The starting design was a 72-residue minibinder against an archaeal HypA, a hydrogenase maturation factor. It sat with its fourth strand paired along a strand near the end of the target chain, while nearby side chains reached onto a target helix. All structures and binding effects here were predicted by computation, and none was measured in a lab.

Target sequence: MHELSLADGMLKTVLEAAKKENAKKIKSIKLEMGEILLVNTEQLTFCFDVISKGTIAEGAKLEITFLKPRAICNKCGKEFNINSENDFPLLHISCDCGSNDVKILSGREFNIKSIKIEEN

Starting binder: VDLSAFFRGKRRLRFRHRGDEIEIRYAPETVERIVVKQKRRHPDGSITIRRLIFFDDHTEEEIVREVERFIN

Predicted complex (target, then binder):
Amino acid sequence: MHELSLADGMLKTVLEAAKKENAKKIKSIKLEMGEILLVNTEQLTFCFDVISKGTIAEGAKLEITFLKPRAICNKCGKEFNINSENDFPLLHISCDCGSNDVKILSGREFNIKSIKIEEN
Amino acid sequence: VDLSAFFRGKRRLRFRHRGDEIEIRYAPETVERIVVKQKRRHPDGSITIRRLIFFDDHTEEEIVREVERFIN
Repeated sequence: MHELSLADGMLKTVLEAAKKENAKKIKSIKLEMGEILLVNTEQLTFCFDVISKGTIAEGAKLEITFLKPRAICNKCGKEFNINSENDFPLLHISCDCGSNDVKILSGREFNIKSIKIEEN
Repeated sequence: VDLSAFFRGKRRLRFRHRGDEIEIRYAPETVERIVVKQKRRHPDGSITIRRLIFFDDHTEEEIVREVERFIN
């Protein structure tokens, strides 16, 4: 369900871009995803493959990169990377100073970075 | 590839690279922020058109690297 919604939004975006360029085929899609989204890449790819059938995005290669979440401590002002092993998922995020008064700066991204399109 | 023209405000670059016609379009006000178009003529007379589209902010270094990989 979460992955299906993301795949649908991704498909619509890349098809719109390809239509503007009169492209006949989308070869690859480069994605950047924040770890906090907790996206199952196998399920995302499956959903995309299903909904892209019969479109010019059918068979497009998904190239996925994950982004580490970052936070800032409201007590000491230190910016740090969230350790997913110790702060998993968002329940136990704390600063080295011992404070749990933190603000999440990043890690919820779902970005299409680039696509490759071809026609022949 | 010298992309410094985009950082000086130019919206379009056209040049030849290894016999291919390359066009780079910068449209920061749209979702497709940078579009790189490569037109290649093959010996049998057919033409392939490839496009690399950047949707998100990239550093100069990232753009140069990806464009060089794409056109080579």

Backbone hydrogen bonds joined binder residues I49, R51, I53 and F55 to target residues E119, I117, I115 and K113, respectively. On the helix side, the binder's R25 and R51 formed salt bridges with target E21, and its E32 paired with target K20. The binder's second helix brought E66 to target K30 and F70 to target K116. Each round made one substitution in the template, meaning the best design up to that point.

## Round 1: R to A at position 51

The substitution under evaluation was R to A at position 51, and the result was a looser predicted binder than the template. Besides pairing through its backbone, this fourth-strand arginine had formed salt bridges with target E21 and E119 and a hydrogen bond to the backbone of E21. The alanine variant could not be placed reliably on the target, probably because a methyl group cannot link helix and strand in that way.

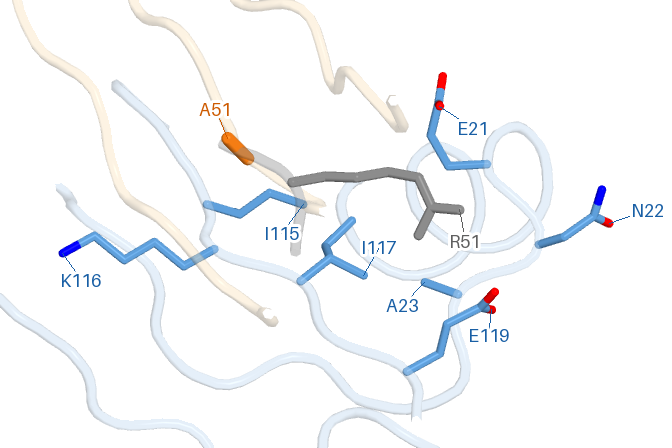
R to A at position 51, overlaid on the template's pose, with the old side chain gray, the new one orange and target residues, including E21, I117 and E119, blue. The close-ups each come from a single predicted structure, whose polar contacts are dashed; a bond that most other predictions lack is treated as absent in the text.

## Round 2: E to I at position 32

The variant with E to I at position 32 was expected to bind less tightly than the template. The loop glutamate had rested against target A17 and paired with target K20. Isoleucine might suit the alanine but offers the lysine no charge, which may have mattered here. No dependable pose emerged to check that reading.

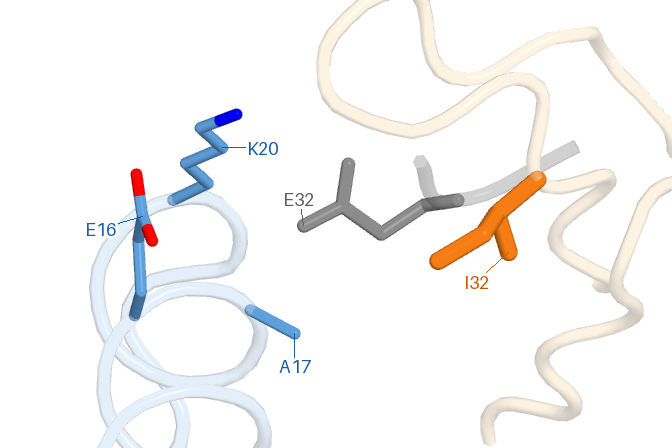
E to I at position 32, overlaid on the template's pose near target E16, A17 and K20.

## Round 3: R to F at position 50

With R to F at position 50, predicted binding dropped. This fourth-strand arginine had lain against target E118, and the variant's placement was uncertain. Although no salt bridge had been seen, a flexible, positive side chain plausibly suited that acidic neighbor better than an aromatic ring did.

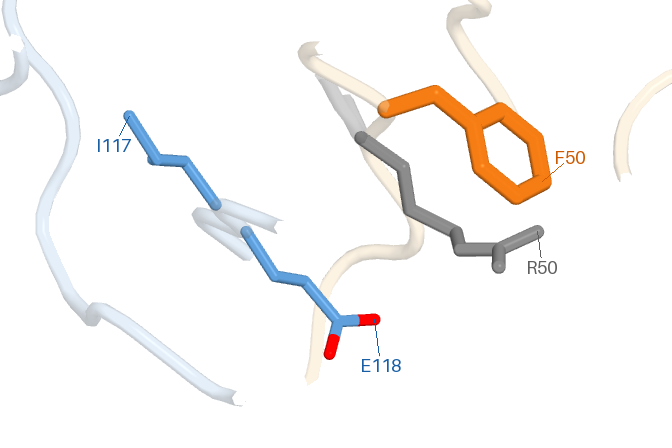
R to F at position 50, overlaid on the template's pose beside target I117 and E118.

## Round 4: F to L at position 70

For F to L at position 70, the binding outlook was likely neutral. The phenylalanine on the second helix had touched target K116, whereas the smaller leucine found no lasting partner. The pose shifted, and binder I49, L52 and I53 lost their packing against target E119, K116 and I117, respectively. The contacts did not explain why this cost so little. The template kept F70.

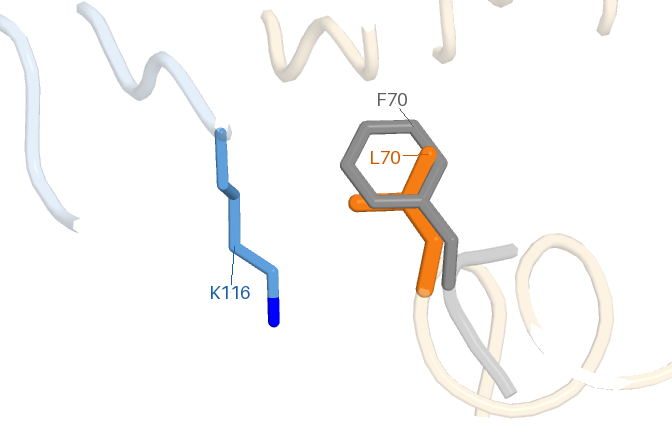
F to L at position 70, shown with target K116.

## Round 5: T to E at position 48

Here the test was T to E at position 48, which gave a looser binder than the template in the prediction. The threonine, on the fourth strand, had sat against target E118. The variant had no trustworthy pose, but repulsion between the new glutamate and E118 was a reasonable suspect.

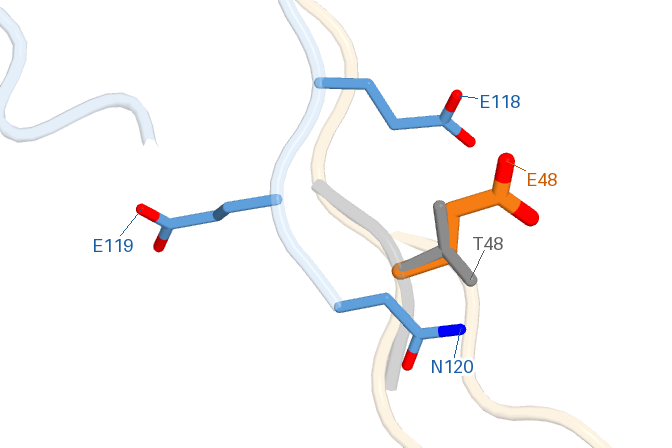
T to E at position 48, overlaid on the template's pose near target E118, E119 and N120.

## Round 6: H to F at position 58

The variant carrying H to F at position 58 was expected to bind about as well as the template. Either ring at this loop position leaned on target K113, suggesting that histidine's polar atoms were not essential. Elsewhere, binder E32 let go of target A17 and K20, while binder E29 met target K20 and binder I53 met target E21. The substitution was not carried forward.

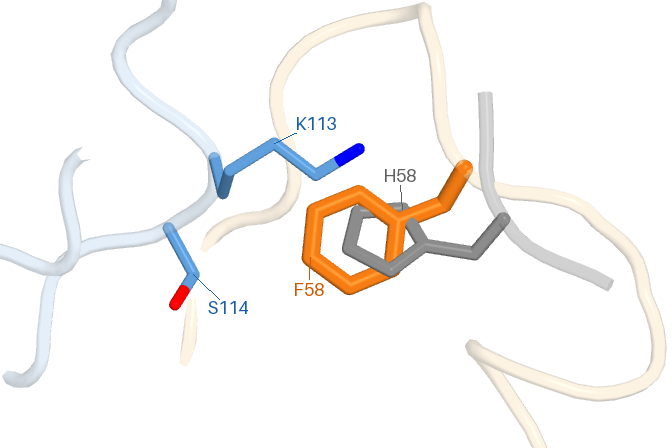
H to F at position 58, shown with target K113 and S114.

## Round 7: R to L at position 50

Given R to L at position 50, computed binding fell. Like phenylalanine, leucine removed the positive charge beside target E118 and left the binding mode unresolved. With an aromatic and an aliphatic replacement both faring worse, the arginine's charge or reach seemed to matter more than nonpolar bulk.

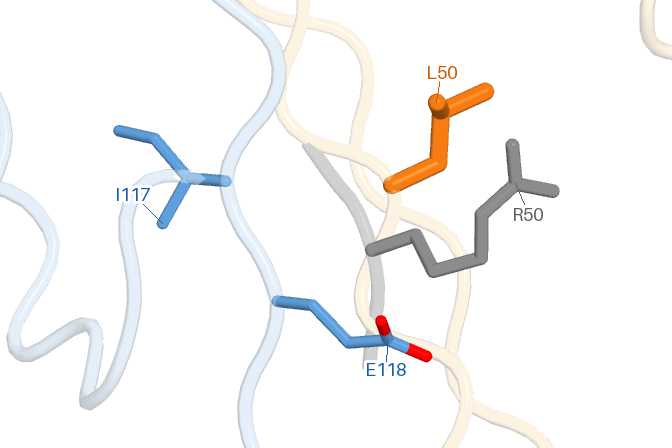
R to L at position 50, overlaid on the template's pose beside target I117 and E118.

## Round 8: F to A at position 55

The binding forecast for F to A at position 55 was likely negative. From the loop just after the fourth strand, the phenylalanine had nestled between T13 and A17 of the target helix and I112 through I115 of the target strand. Alanine presumably left this largely nonpolar groove underfilled, though the modelled complex was too uncertain to show it.

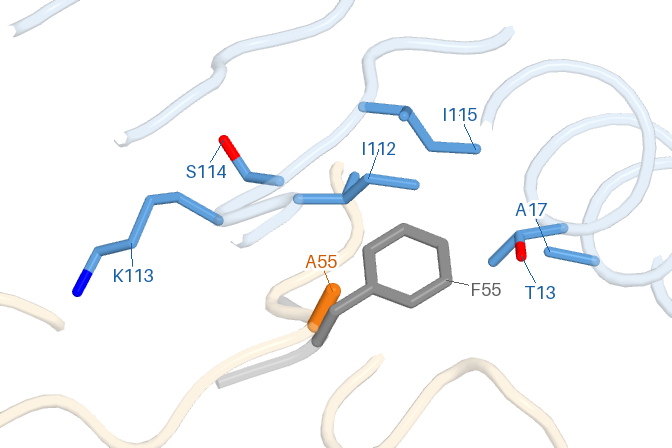
F to A at position 55, overlaid on the template's pose among target T13, A17, I112 and I115.

## Round 9: R to L at position 51

This round evaluated R to L at position 51, and the binder came out looser than the template in the model. No convincing pose was found. Leucine retains more hydrocarbon than alanine, but it too cannot form salt bridges with target E21 and E119, which pointed to the arginine's charged tip as the useful part.

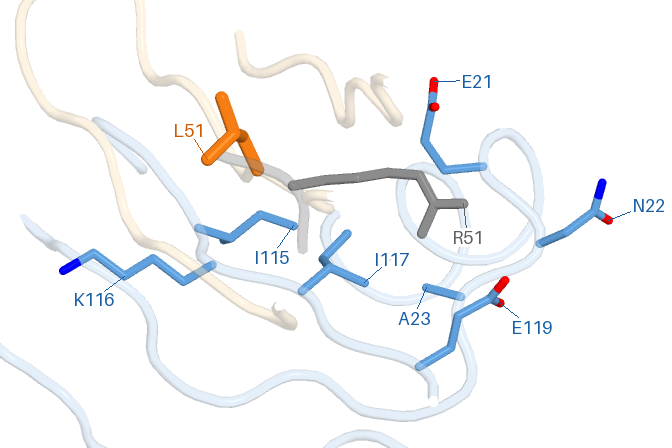
R to L at position 51, overlaid on the template's pose near target E21, I117 and E119.

## Round 10: I to R at position 49

The variant with I to R at position 49 was expected to bind far more tightly than the template. This fourth-strand position kept its backbone hydrogen bond to target E119 but lost the isoleucine's packing against it. The binder loop facing the target helix also changed partners. Binder E29 took over the salt bridge to target K20 from binder E32, and binder R33 replaced E32 against target A17, coming close to the like charge of K20.

A positive residue probably suited the acidic end of the target strand, around E118 and E119. However, R49 made no salt bridge of its own, so the contacts did not fully explain the size of the gain. This variant became the template.

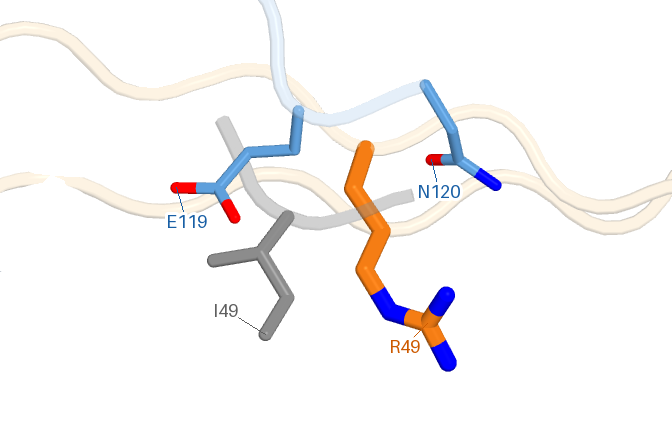
I to R at position 49, shown with target E119 and N120.

## Round 11: E to W at position 29

With E to W at position 29, modelled binding dropped relative to the new template. Tryptophan lay against target K20 and E21, but the loop's salt bridge to K20 was gone, and binder R33 no longer sat by target A17 and K20. The large ring apparently did not make up for the lost charge pair and packing.

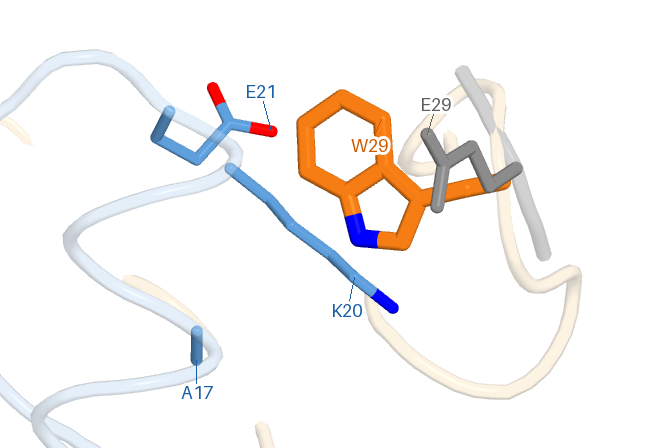
E to W at position 29, shown with target A17, K20 and E21.

## Round 12: F to E at position 55

For F to E at position 55, the predicted binding outlook was strongly negative. Glutamate kept the backbone bond to target K113 and still touched target T13 and I112, but lost the rest of the ring's packing, including target V14, A17 and I115. Binder I53 also lost its side-chain contact with I115. Binder D56 gained a backbone bond to K113, yet the cost of putting a charge in a nonpolar groove probably dominated.

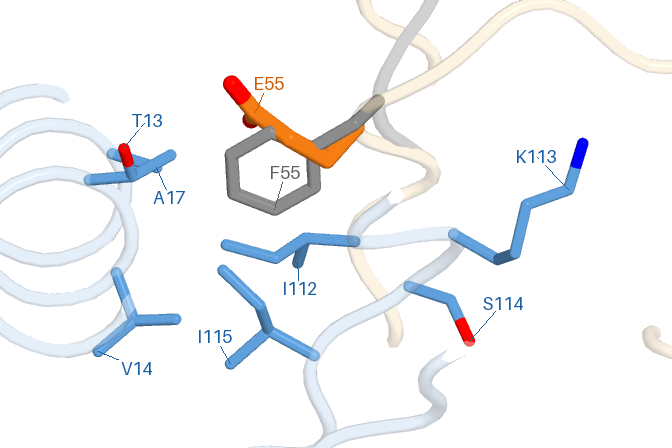
F to E at position 55, shown among target T13, V14, A17, I112 and I115.

## Round 13: R to Y at position 51

Next under evaluation was R to Y at position 51, and it produced a far looser predicted binder than the template. The arginine had touched target E21 and I117, hydrogen-bonded to the backbone of E21 and paired with target E119. The tyrosine variant could not be positioned with confidence. Tyrosine can donate a hydrogen bond, but its rigid, neutral ring was presumably a poor stand-in for a long, flexible cation.

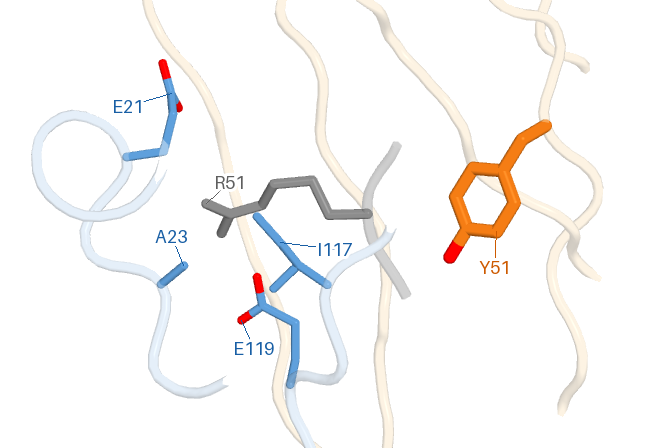
R to Y at position 51, overlaid on the template's pose near target E21, A23, I117 and E119.

## Round 14: V to P at position 31

The variant with V to P at position 31 was expected to bind more tightly than the template. Neither residue made a persistent contact with the target, so the interface offered no direct explanation. Proline restricts the backbone and may have steadied the loop that faced the target helix. P31 joined R49 in the template.

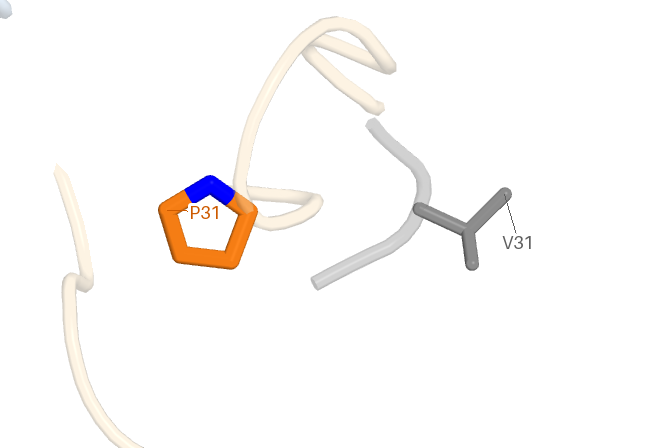
V to P at position 31, with the old binder overlaid on the new pose and no target residue near enough to draw.

## Round 15: F to L at position 55

Given F to L at position 55, predicted binding rose. Leucine kept the packing against target V14, I112 and S114 and the backbone bond to target K113, while giving up the ring's wider reach to residues such as target T13, A17 and I115. New backbone hydrogen bonds linked binder T30 to target K20 and binder D56 to K113.

A more compact hydrophobic side chain may have filled the groove while letting the neighboring loops settle. The D56 bond alone was an unlikely explanation, since it had also appeared with glutamate at position 55. L55 was carried forward.

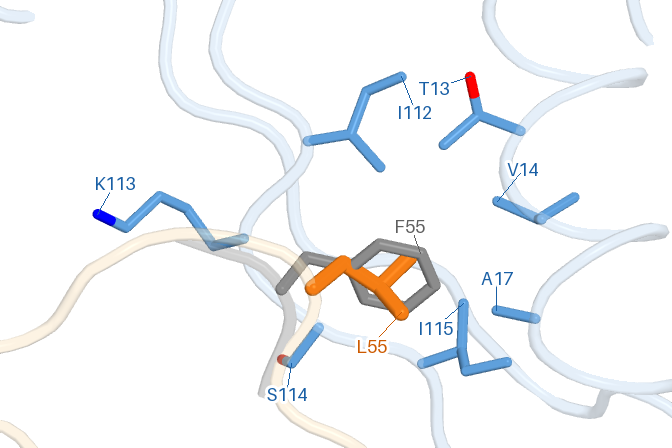
F to L at position 55, shown among target T13, V14, A17, I112 and S114.

## Round 16: L to Y at position 55

The computed binding outlook for L to Y at position 55 was strongly negative. Where leucine had fitted against target V14, I112 and S114, tyrosine yielded no credible arrangement. Phenylalanine had been accommodated here earlier, so the added hydroxyl was the likely problem, either crowding the groove or being buried without a partner.

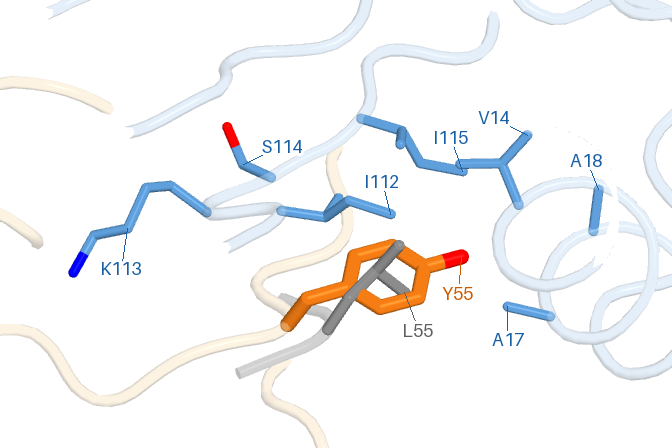
L to Y at position 55, overlaid on the template's pose near target V14, A17, A18, I112 and I115.

## Round 17: F to I at position 54

The substitution examined was F to I at position 54, and the binder was predicted to be looser than the template. Both side chains at this fourth-strand position only grazed target K113 and S114. Elsewhere, binder T30 traded its hydrogen bond to target K20 for simple packing, binder R50 and L52 lost touch with target E118 and K116, and binder R51 gained packing against target E119. The effect was probably indirect, through how the strand was seated.

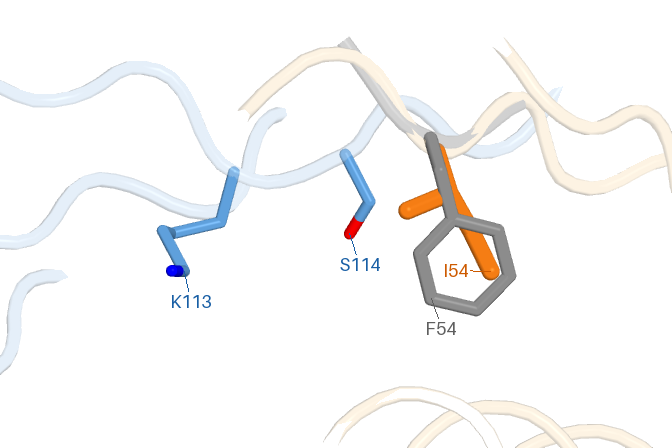
F to I at position 54, shown with target K113 and S114.

## Round 18: T to P at position 30

The variant with T to P at position 30 was expected to bind about as well as the template. This loop residue hydrogen-bonded to target K20 through its backbone, and proline preserved that bond, which may be why the side chain made little difference. The template kept T30.

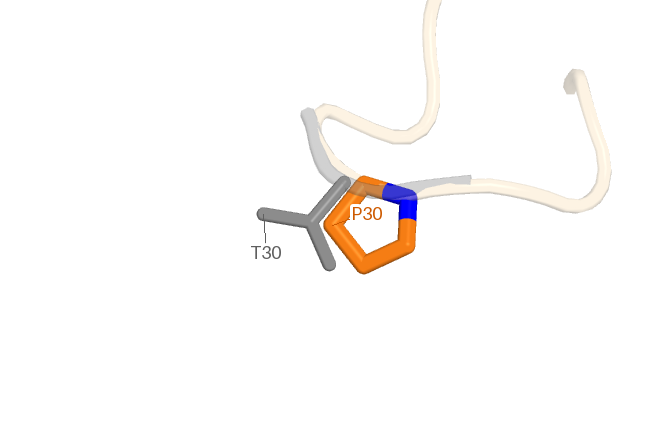
T to P at position 30, with no target residue near enough to draw.

## The best design and what the target favored

The best design combined I to R at position 49, V to P at position 31 and F to L at position 55. It was predicted to bind far better than the start, with a confidently modelled interface.

Final binder: VDLSAFFRGKRRLRFRHRGDEIEIRYAPETPERIVVKQKRRHPDGSITRRRLIFLDDHTEEEIVREVERFIN

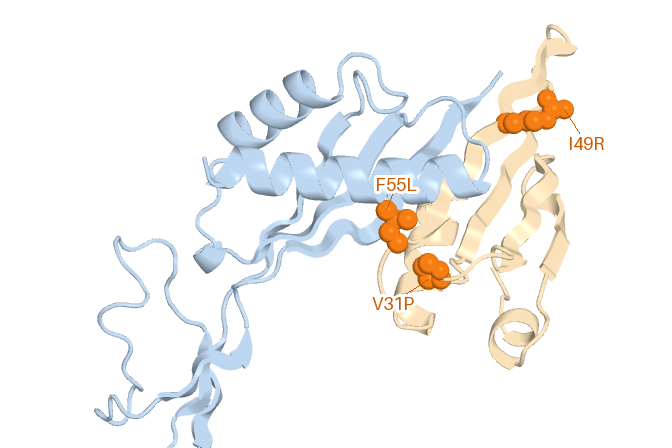
The whole final complex, with the target pale blue, the binder pale orange and the substituted side chains R49, P31 and L55 as orange spheres.

The predictions favored a binder strand paired with the target from K113 to E119, held by the backbones of binder positions 49, 51, 53, 55 and 56, with binder I53 covering target I115 and I117. Near target E21, E118 and E119, they favored positive side chains. Arginine beat every alternative tried at binder positions 49, 50 and 51, while glutamate at position 48 hurt. At position 55 they preferred a medium-sized hydrophobic residue, with leucine ahead of phenylalanine, and penalized alanine, glutamate and tyrosine.

In the binder loop facing the target helix, the predictions favored proline at position 31 and disfavored hydrophobic replacement of whichever glutamate, 29 or 32, was paired with target K20 at the time. They also preferred phenylalanine to isoleucine at position 54, despite its slight contact. Binder positions 30, 58 and 70 each tolerated the one substitution tried, without a predicted gain.